An isoleucine on a strand of the target sits in the middle of this binding site, with a leucine-bearing helix and a short loop alongside. The target is a sublancin immunity protein SunI-like PH domain-containing protein from an unclassified Bacillus, possibly just one domain of it, and the binder is a nanobody. All structures and binding changes here are computed predictions, not laboratory measurements.

Target sequence: MTVEIMDNEDFIILKWQLSHIEIPKNDILSIKQDDTYAGDPSATVRLGFPYASTDRLLIETRHDKYLVFTNESPKFLRILQTEVK

Starting nanobody: EVQLVESGGGLVEAGGSLRLSCVASGLTLSDYSMAWFRQVPGQEREFVSHIWWKYDITYYADSVKGRFTISRDNAKNAMYLQMNELKPDDTAVYYCAAIPNNVILRKNSDGYDFWGQGTQVTVSS

Predicted structure:
Amino acid sequence: MTVEIMDNEDFIILKWQLSHIEIPKNDILSIKQDDTYAGDPSATVRLGFPYASTDRLLIETRHDKYLVFTNESPKFLRILQTEVK
Amino acid sequence: EVQLVESGGGLVEAGGSLRLSCVASGLTLSDYSMAWFRQVPGQEREFVSHIWWKYDITYYADSVKGRFTISRDNAKNAMYLQMNELKPDDTAVYYCAAIPNNVILRKNSDGYDFWGQGTQVTVSS
């Protein structure tokens, strides 16, 4: 069970349990890897569980700070490279 | 002591090209994400381009996309910005900056650990 990461032309789409979140790609201000187990406590939106996750991605936008516990960091990075390039 | 030194700026006519270099001493660029910012007097530093060295993943501001190319050479401990199809609006002081490599992308100028002194690019019409 992991956070599902998808995109369309304008949005990054995050699905977790009943949550469906669309982040406009142009709203993204920063992305970093968080090396702590529980992740940055200042995140306003938290998706996934720390156990069984290899990566913690902290995505800062104009409005929210998303912490995503994921095993799919390479897929997410590929999506970003394709759309920002 | 850490230093980032930009070079390659100058005066160029619109439509021309320039190649900026950023050479580091006191740090190994492969341990960092690197960015180019630019600044016009009286304005905030504007994001131009970013490279996450770990996978050579690059990002560009919309205003330069397709015209500018960021690259690096780990052996020379250097980063480059190839600027093609230059426009008068590209006139600015260009800065290179470094931030730890756990940062995949940062478009805001705050939070960068190291900055160069800048190189002037002037594009005449």

Numbering is sequential along each chain, not by an antibody scheme. At the start, the binder's CDR3 pairs with the target strand around Ile31, while CDR2 rests on the helix and loop from target Leu77 to Val84. Each round makes substitutions in the reference, the best binder so far, and they carry forward only if the variant replaces it.

## Round 1

Leu105His and Arg106Gln alter CDR3, where Leu105 shares a backbone hydrogen bond with target Ile31 and Arg106 lies against target Ser30. As a result, predicted affinity is lost. His105 keeps the bond and adds packing on Ile31, but Gln106 only grazes the strand. Looser contact there may contribute, though neither substitution is tested alone.

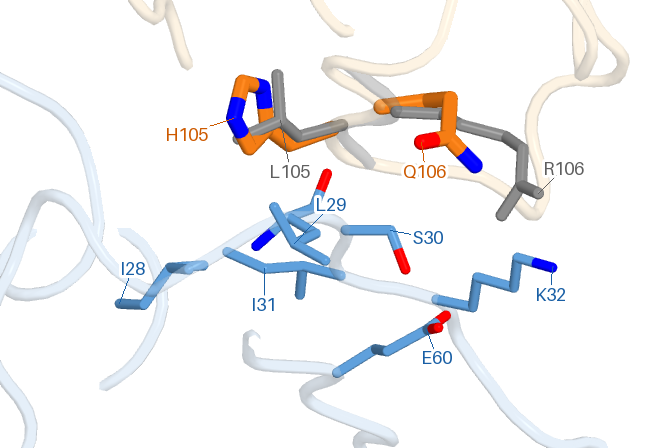
Leu105His and Arg106Gln beside target Leu29 to Lys32, with old side chains gray, new ones orange and target residues blue. Dashes in these pictures mark polar contacts in a single prediction; the discussion ignores those that don't recur across predictions.

## Round 2

Tyr59Leu replaces a CDR2 ring resting on target Leu80 and Val84. Ile104Glu replaces a CDR3 residue that bonds to the backbone of target Ile31 and packs against Ile31, Gln33 and Leu77. The pair probably leaves the binder holding less tightly. The pose shifts: Leu59 moves to target Gln81 and Thr82, and Glu104 retains none of the old contacts, meeting target Lys32 instead. A carboxylate likely suits the hydrophobic patch poorly.

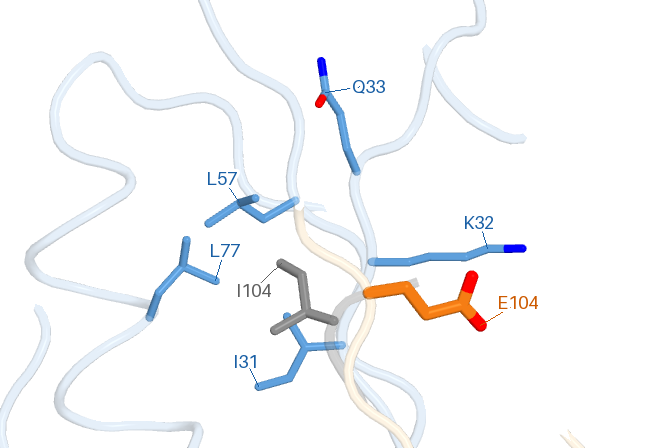
Ile104Glu with target Ile31, Lys32, Gln33 and Leu77.

## Round 3

Ile104Thr and Leu105Ile change both binder residues that bond to the backbone of target Ile31. Following this, the binder is predicted to bind far more weakly. No reliable pose emerges. Threonine offers less hydrophobic surface, a possible cause, but Ile105 could share the responsibility.

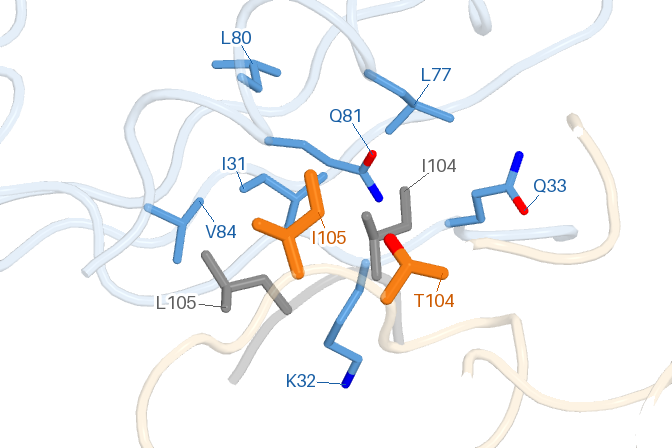
Ile104Thr and Leu105Ile near target Ile31, Gln33 and Leu77.

## Round 4

Tyr59Lys removes the ring from target Leu80 and Val84, and Asn101His changes a CDR3 residue that just brushes target Gln33. The expected affinity trails the reference by a wide margin. The binder's placement becomes uncertain, so contacts offer no explanation; a charge beside two hydrophobic side chains may be unfavorable.

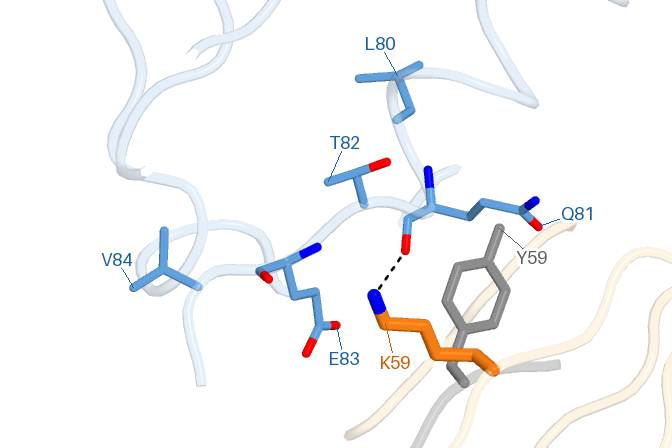
Tyr59Lys beside target Leu80 to Val84.

## Round 5

Ile57Asp changes a CDR2 residue packed against target Leu77 and Gln81, while Tyr59Leu alters the contact with target Leu80 and Val84. Benchmarked against the reference, the variant ranks far lower for predicted binding. It has no dependable pose. Pressing a short, charged aspartate against leucine is plausibly costly, though Leu59 may also contribute.

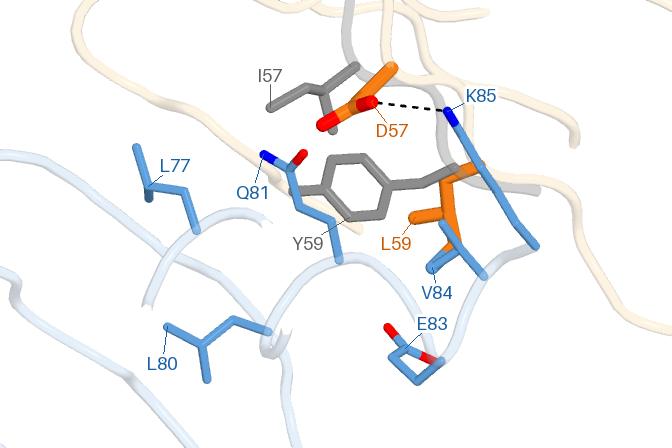
Ile57Asp and Tyr59Leu near target Leu77, Leu80, Gln81 and Val84.

## Round 6

Ile104Trp enlarges the side chain between target Ile31 and Leu77. Lys107Trp replaces a CDR3 residue that hydrogen-bonds to the backbone of target Ile28 and Leu29. Much of the predicted affinity is lost as a result. No convincing complex forms, perhaps because two bulky rings cannot fit along the paired strands.

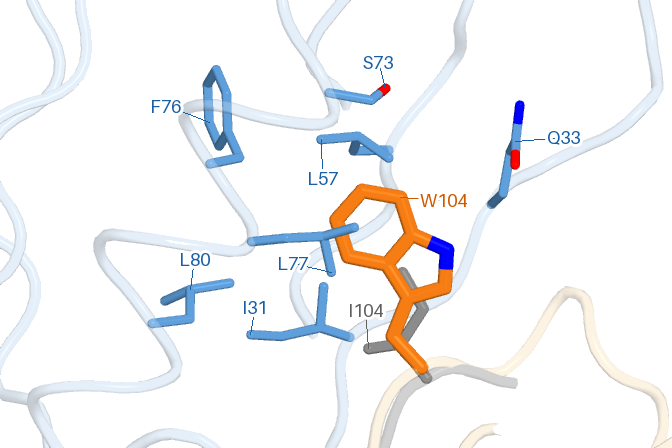
Ile104Trp among target Ile31, Gln33, Leu57, Leu77 and Leu80.

## Round 7

Tyr55Phe removes a hydroxyl from a CDR2 residue touching target Leu77, and Arg106Tyr puts a ring where arginine meets target Ser30. The binder probably holds less tightly. Phe55 trades Leu77 for target Pro74, while Tyr106 touches Ser30 and target Lys32. These contacts do not clearly explain the decline.

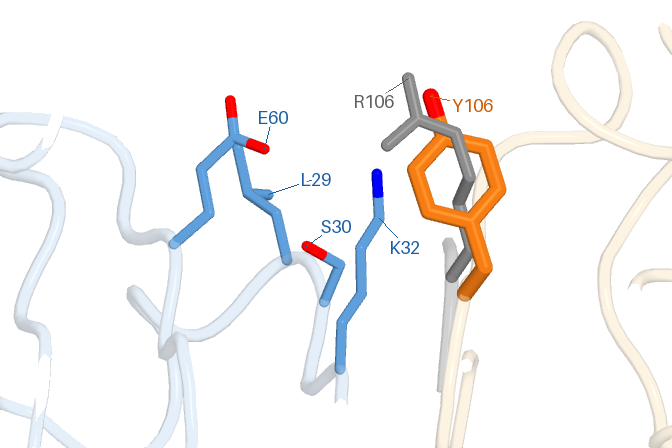
Arg106Tyr beside target Leu29, Ser30, Lys32 and Glu60.

## Round 8

Asp56Tyr and Thr58Val change CDR2 residues that only skim target Gln81 and Val84, respectively. Afterward, the binder is expected to bind about as strongly as before. Tyr56 makes a backbone hydrogen bond to Gln81 and Val58 packs against Val84, yet these added contacts bring no net benefit. The reference stays.

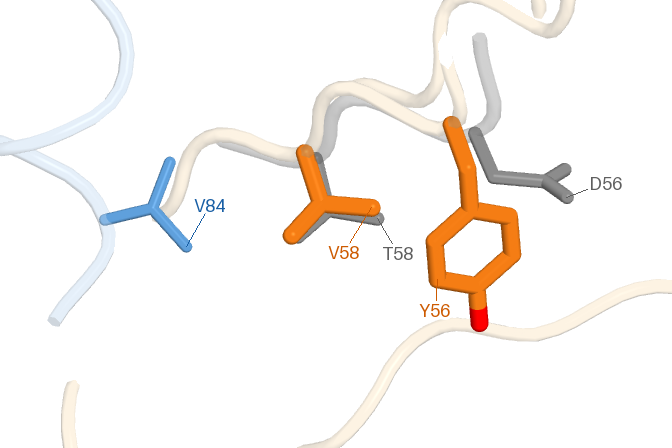
Asp56Tyr and Thr58Val with target Val84.

## Round 9

Tyr59Gln replaces the ring on target Leu80 and Val84, and Arg106Asn shortens the side chain on target Ser30. The predicted affinity roughly equals that of the reference, which is retained. Gln59 makes only glancing contact, Asn106 still meets Ser30, and binder Tyr55 gains a backbone hydrogen bond to target Gln81. Apparently neither the ring at 59 nor the charge at 106 is indispensable.

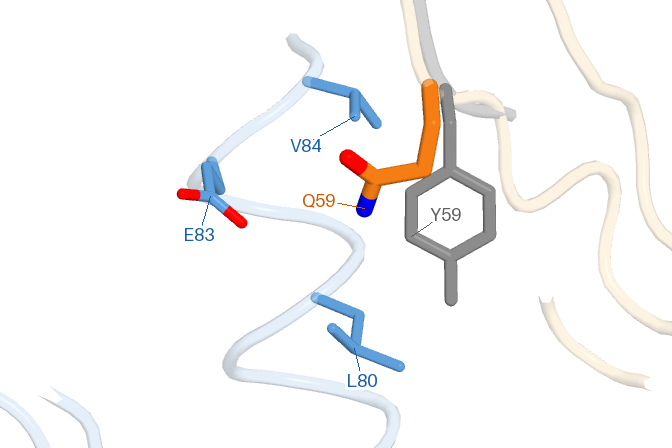
Tyr59Gln near target Leu80, Glu83 and Val84.

## Round 10

Tyr59Lys puts a charge by target Leu80 and Val84, while Lys107Glu reverses the charge of the residue bonded to target Ile28 and Leu29. The variant ranks far below the reference for computed binding. Its pose is unresolved. Glutamate cannot donate a side-chain hydrogen bond to a backbone carbonyl as lysine can, but Lys59, also present in round 4, is equally suspect.

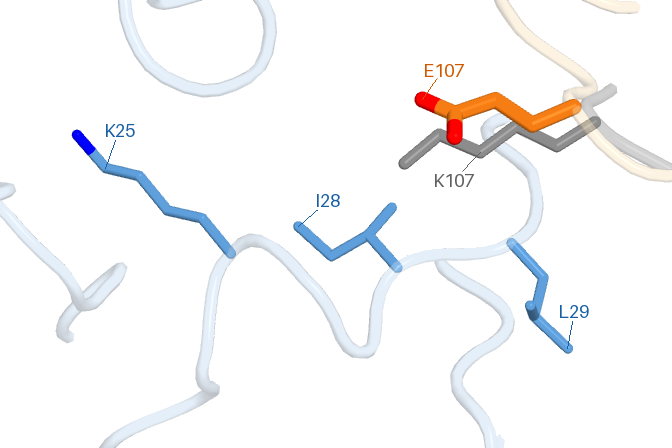
Lys107Glu beside target Lys25, Ile28 and Leu29.

## Round 11

Thr58His changes a residue in marginal contact with target Val84, and Leu105Met changes one held by its backbone to target Ile31. As a result, predicted affinity is gained, and this variant becomes the reference. His58 hydrogen-bonds to target Gln81 and Thr82, and binder Tyr60 also bonds to Thr82. Met105 keeps its backbone bond and lies across target Leu29, Ser30 and Ile31. Better anchoring on the loop and a flexible side chain covering the strand could both help.

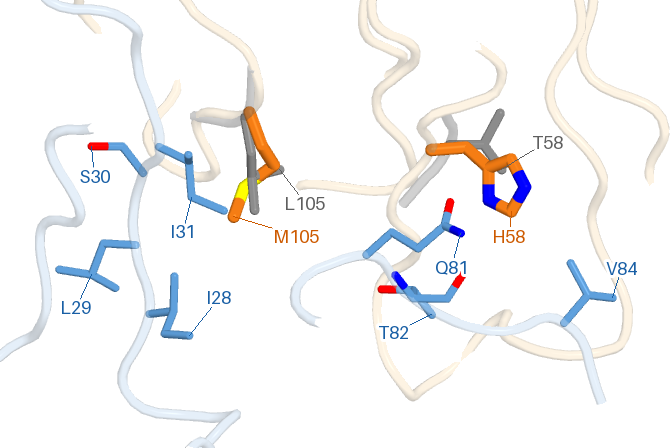
Thr58His and Leu105Met with target Leu29 to Ile31, Gln81 and Thr82.

## Round 12

Ile104Val trims a side chain now touching target Ile31, Lys32, Gln33 and Leu77. Lys107Trp replaces the lysine bonded to target Ile28 and Leu29. The binder is probably left holding far less tightly. Val104 no longer reaches Lys32 or Gln33, Trp107 loses the Ile28 bond, and binder Asp62 sits near the like charge of target Glu83. Pairing with Ile31 and Leu29 survives, suggesting that it is insufficient by itself.

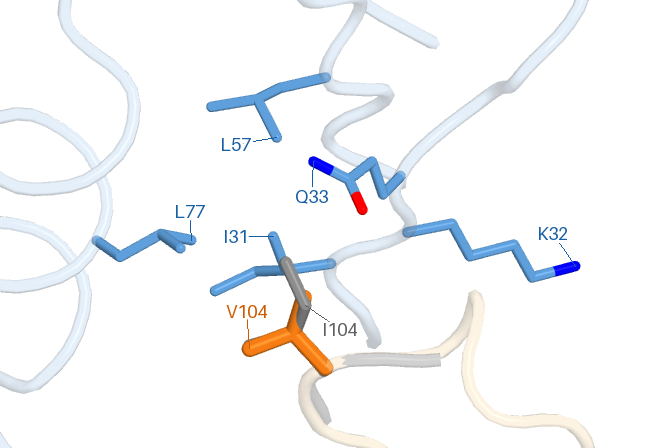
Ile104Val with target Ile31, Lys32, Gln33 and Leu77.

## Round 13

Ile57Trp enlarges a residue resting on target Leu77, Arg78 and Gln81, while Pro100Ser changes a CDR3 position without persistent target contact. Following this, the binder is predicted to bind more strongly, and both substitutions carry forward. Trp57 spans target Ile31, Leu77, Leu80 and Gln81 and hydrogen-bonds to the Leu77 backbone, although binder Met105 loses some packing. The ring likely covers more hydrophobic surface; Ser100 makes no lasting contact but could affect loop shape.

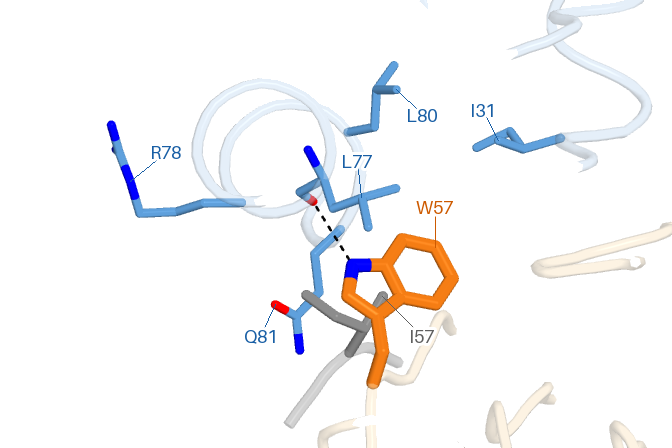
Ile57Trp among target Ile31, Leu77, Arg78, Leu80 and Gln81.

## Round 14

Val103Ala shrinks a CDR3 residue lying against target Lys32, and Ile104Met straightens the side chain between target Ile31 and Leu77. The computed affinity falls far short of the reference. No trustworthy pose remains. Both substitutions remove β-branching, which favors extended backbones, so strand pairing may suffer.

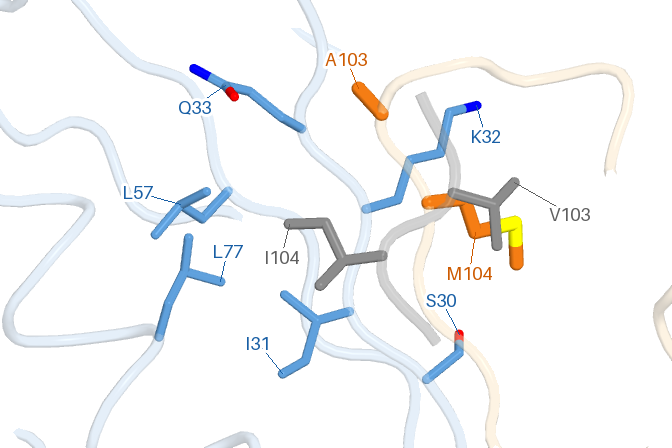
Val103Ala and Ile104Met near target Ile31, Lys32, Gln33 and Leu77.

## Round 15

Trp57Phe reduces the ring spanning target Ile31, Leu77, Leu80 and Gln81, and Ser109Pro changes a CDR3 residue with no regular target contact. The variant ranks higher for predicted binding and becomes the reference. Phe57 keeps the last three contacts but gives up Ile31 and the hydrogen bond to Leu77, while binder His58 gains backbone pairing with target Thr82. The smaller ring may let CDR2 settle better, or Pro109, still out of steady contact, may stiffen CDR3.

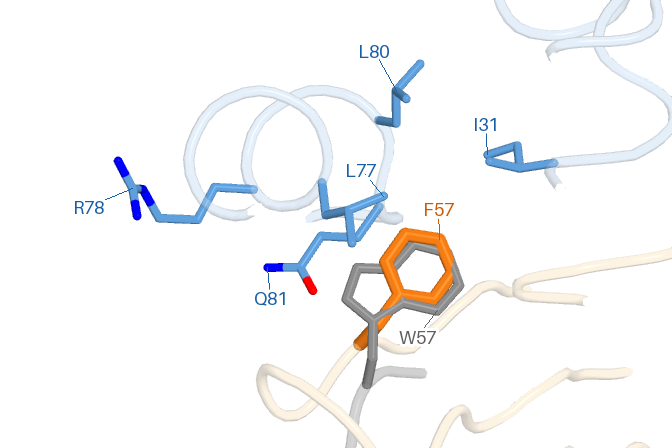
Trp57Phe with target Ile31, Leu77, Leu80 and Gln81.

## Round 16

Phe57Val removes the ring from target Leu77, Leu80 and Gln81, and Tyr59Leu changes a residue now resting on Gln81. A large share of predicted affinity is lost. Both new side chains touch only Gln81, and binder His58 and Tyr60 lose their bonds to target Thr82. Valine seems too short to reach the leucines, though Leu59 is not ruled out.

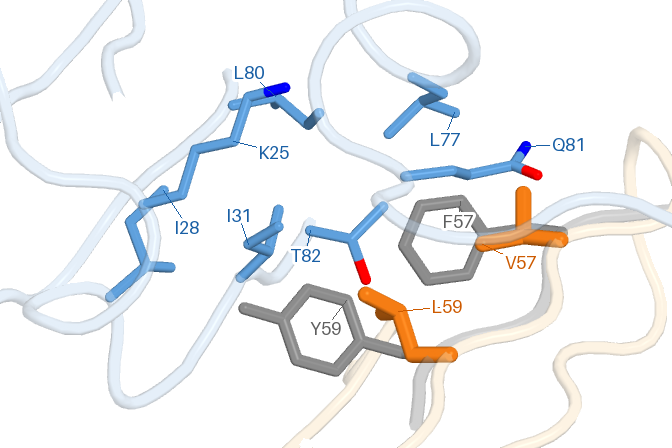
Phe57Val and Tyr59Leu near target Leu77, Leu80, Gln81 and Thr82.

## Round 17

His58Asn changes the residue paired with target Thr82, and Arg106Lys the one lying on target Ser30. The binder probably holds about as tightly, so the reference stands. Asn58 preserves the pairing and adds a backbone bond to target Gln81, while Lys106 still meets Ser30. Keeping both original contacts likely explains the tolerance.

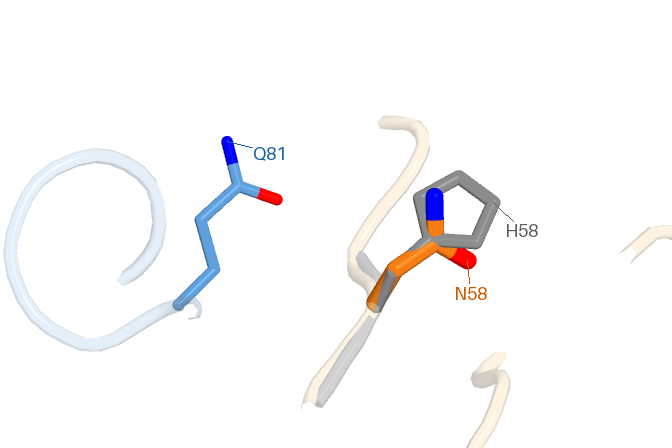
His58Asn beside target Gln81.

## Round 18

Ile104Phe puts a ring between target Ile31 and Leu77, and Met105Tyr puts another where methionine covers target Leu29 to Ile31. With these in place, the binder is expected to bind far more weakly. Both positions keep their contacts, and Tyr105 adds target Ile28. However, binder Lys107 loses its bond to Ile28, Trp52 leaves target Gln33, and Tyr60 stops packing on target Thr82. The extra bulk may unseat the surrounding interface.

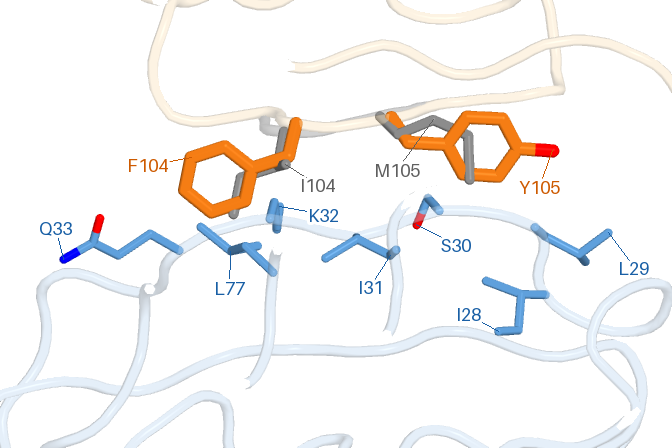
Ile104Phe and Met105Tyr along target Ile28 to Gln33 and Leu77.

## Round 19

His58Ser shrinks the residue paired with target Thr82, and Lys107Ile replaces the lysine bonded to target Ile28 and Leu29. The modelled affinity lags far behind the reference. Ser58 bonds to target Gln81 instead, and binder Tyr60 also lets go of Thr82. Ile107 keeps Leu29 but loses the Ile28 bond, probably for lack of a side-chain donor. Both anchors appear weakened.

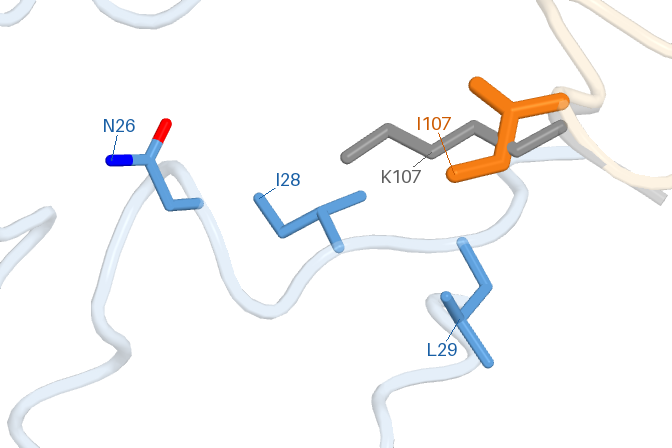
Lys107Ile beside target Asn26, Ile28 and Leu29.

## The resulting design

The best design comes from round 15 and carries Ile57Phe, Thr58His, Pro100Ser, Leu105Met and Ser109Pro. Its predicted binding is far better than that of the start, and its interface is modelled with confidence.

Final sequence: EVQLVESGGGLVEAGGSLRLSCVASGLTLSDYSMAWFRQVPGQEREFVSHIWWKYDFHYYADSVKGRFTISRDNAKNAMYLQMNELKPDDTAVYYCAAISNNVIMRKNPDGYDFWGQGTQVTVSS

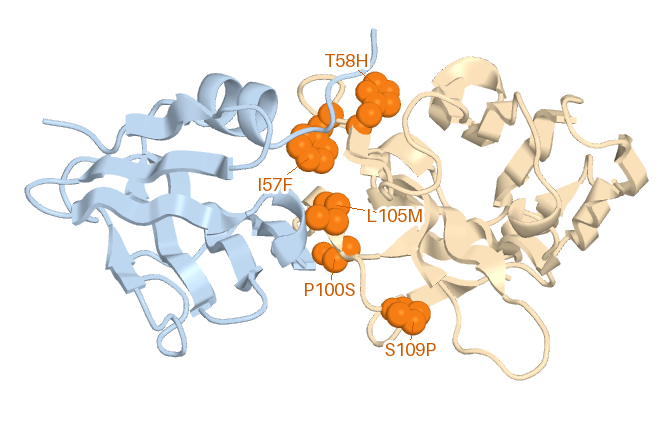
The final complex, with the target pale blue, the binder pale orange and side chains that differ from the start as orange spheres.

## What the target wants

Because substitutions came in pairs, individual preferences are inferences. Along the target strand, the predictions favor CDR3 backbone pairing with Leu29, Ile31 and Gln33. Binder position 104 is best left as isoleucine, fitted between target Ile31 and Leu77, and position 107 as lysine, bonded to the target Ile28 backbone. Every variant changing either ranks lower. Methionine suits position 105, while 106 tolerates lysine or asparagine.

On the helix and loop, the predictions favor an aromatic residue at binder position 57, with phenylalanine covering target Leu77, Leu80 and Gln81. Histidine or asparagine at 58 supports backbone pairing with target Thr82, reinforced by binder Tyr60. Binder Trp52 and Tyr55 complete the packing around target Leu77.

The predictions argue against aspartate or valine at binder position 57, leucine or lysine at 59, and bulky rings at 104, 105 or 107. Added contacts appear to help only when the bonds to the target's strand and loop stay in place.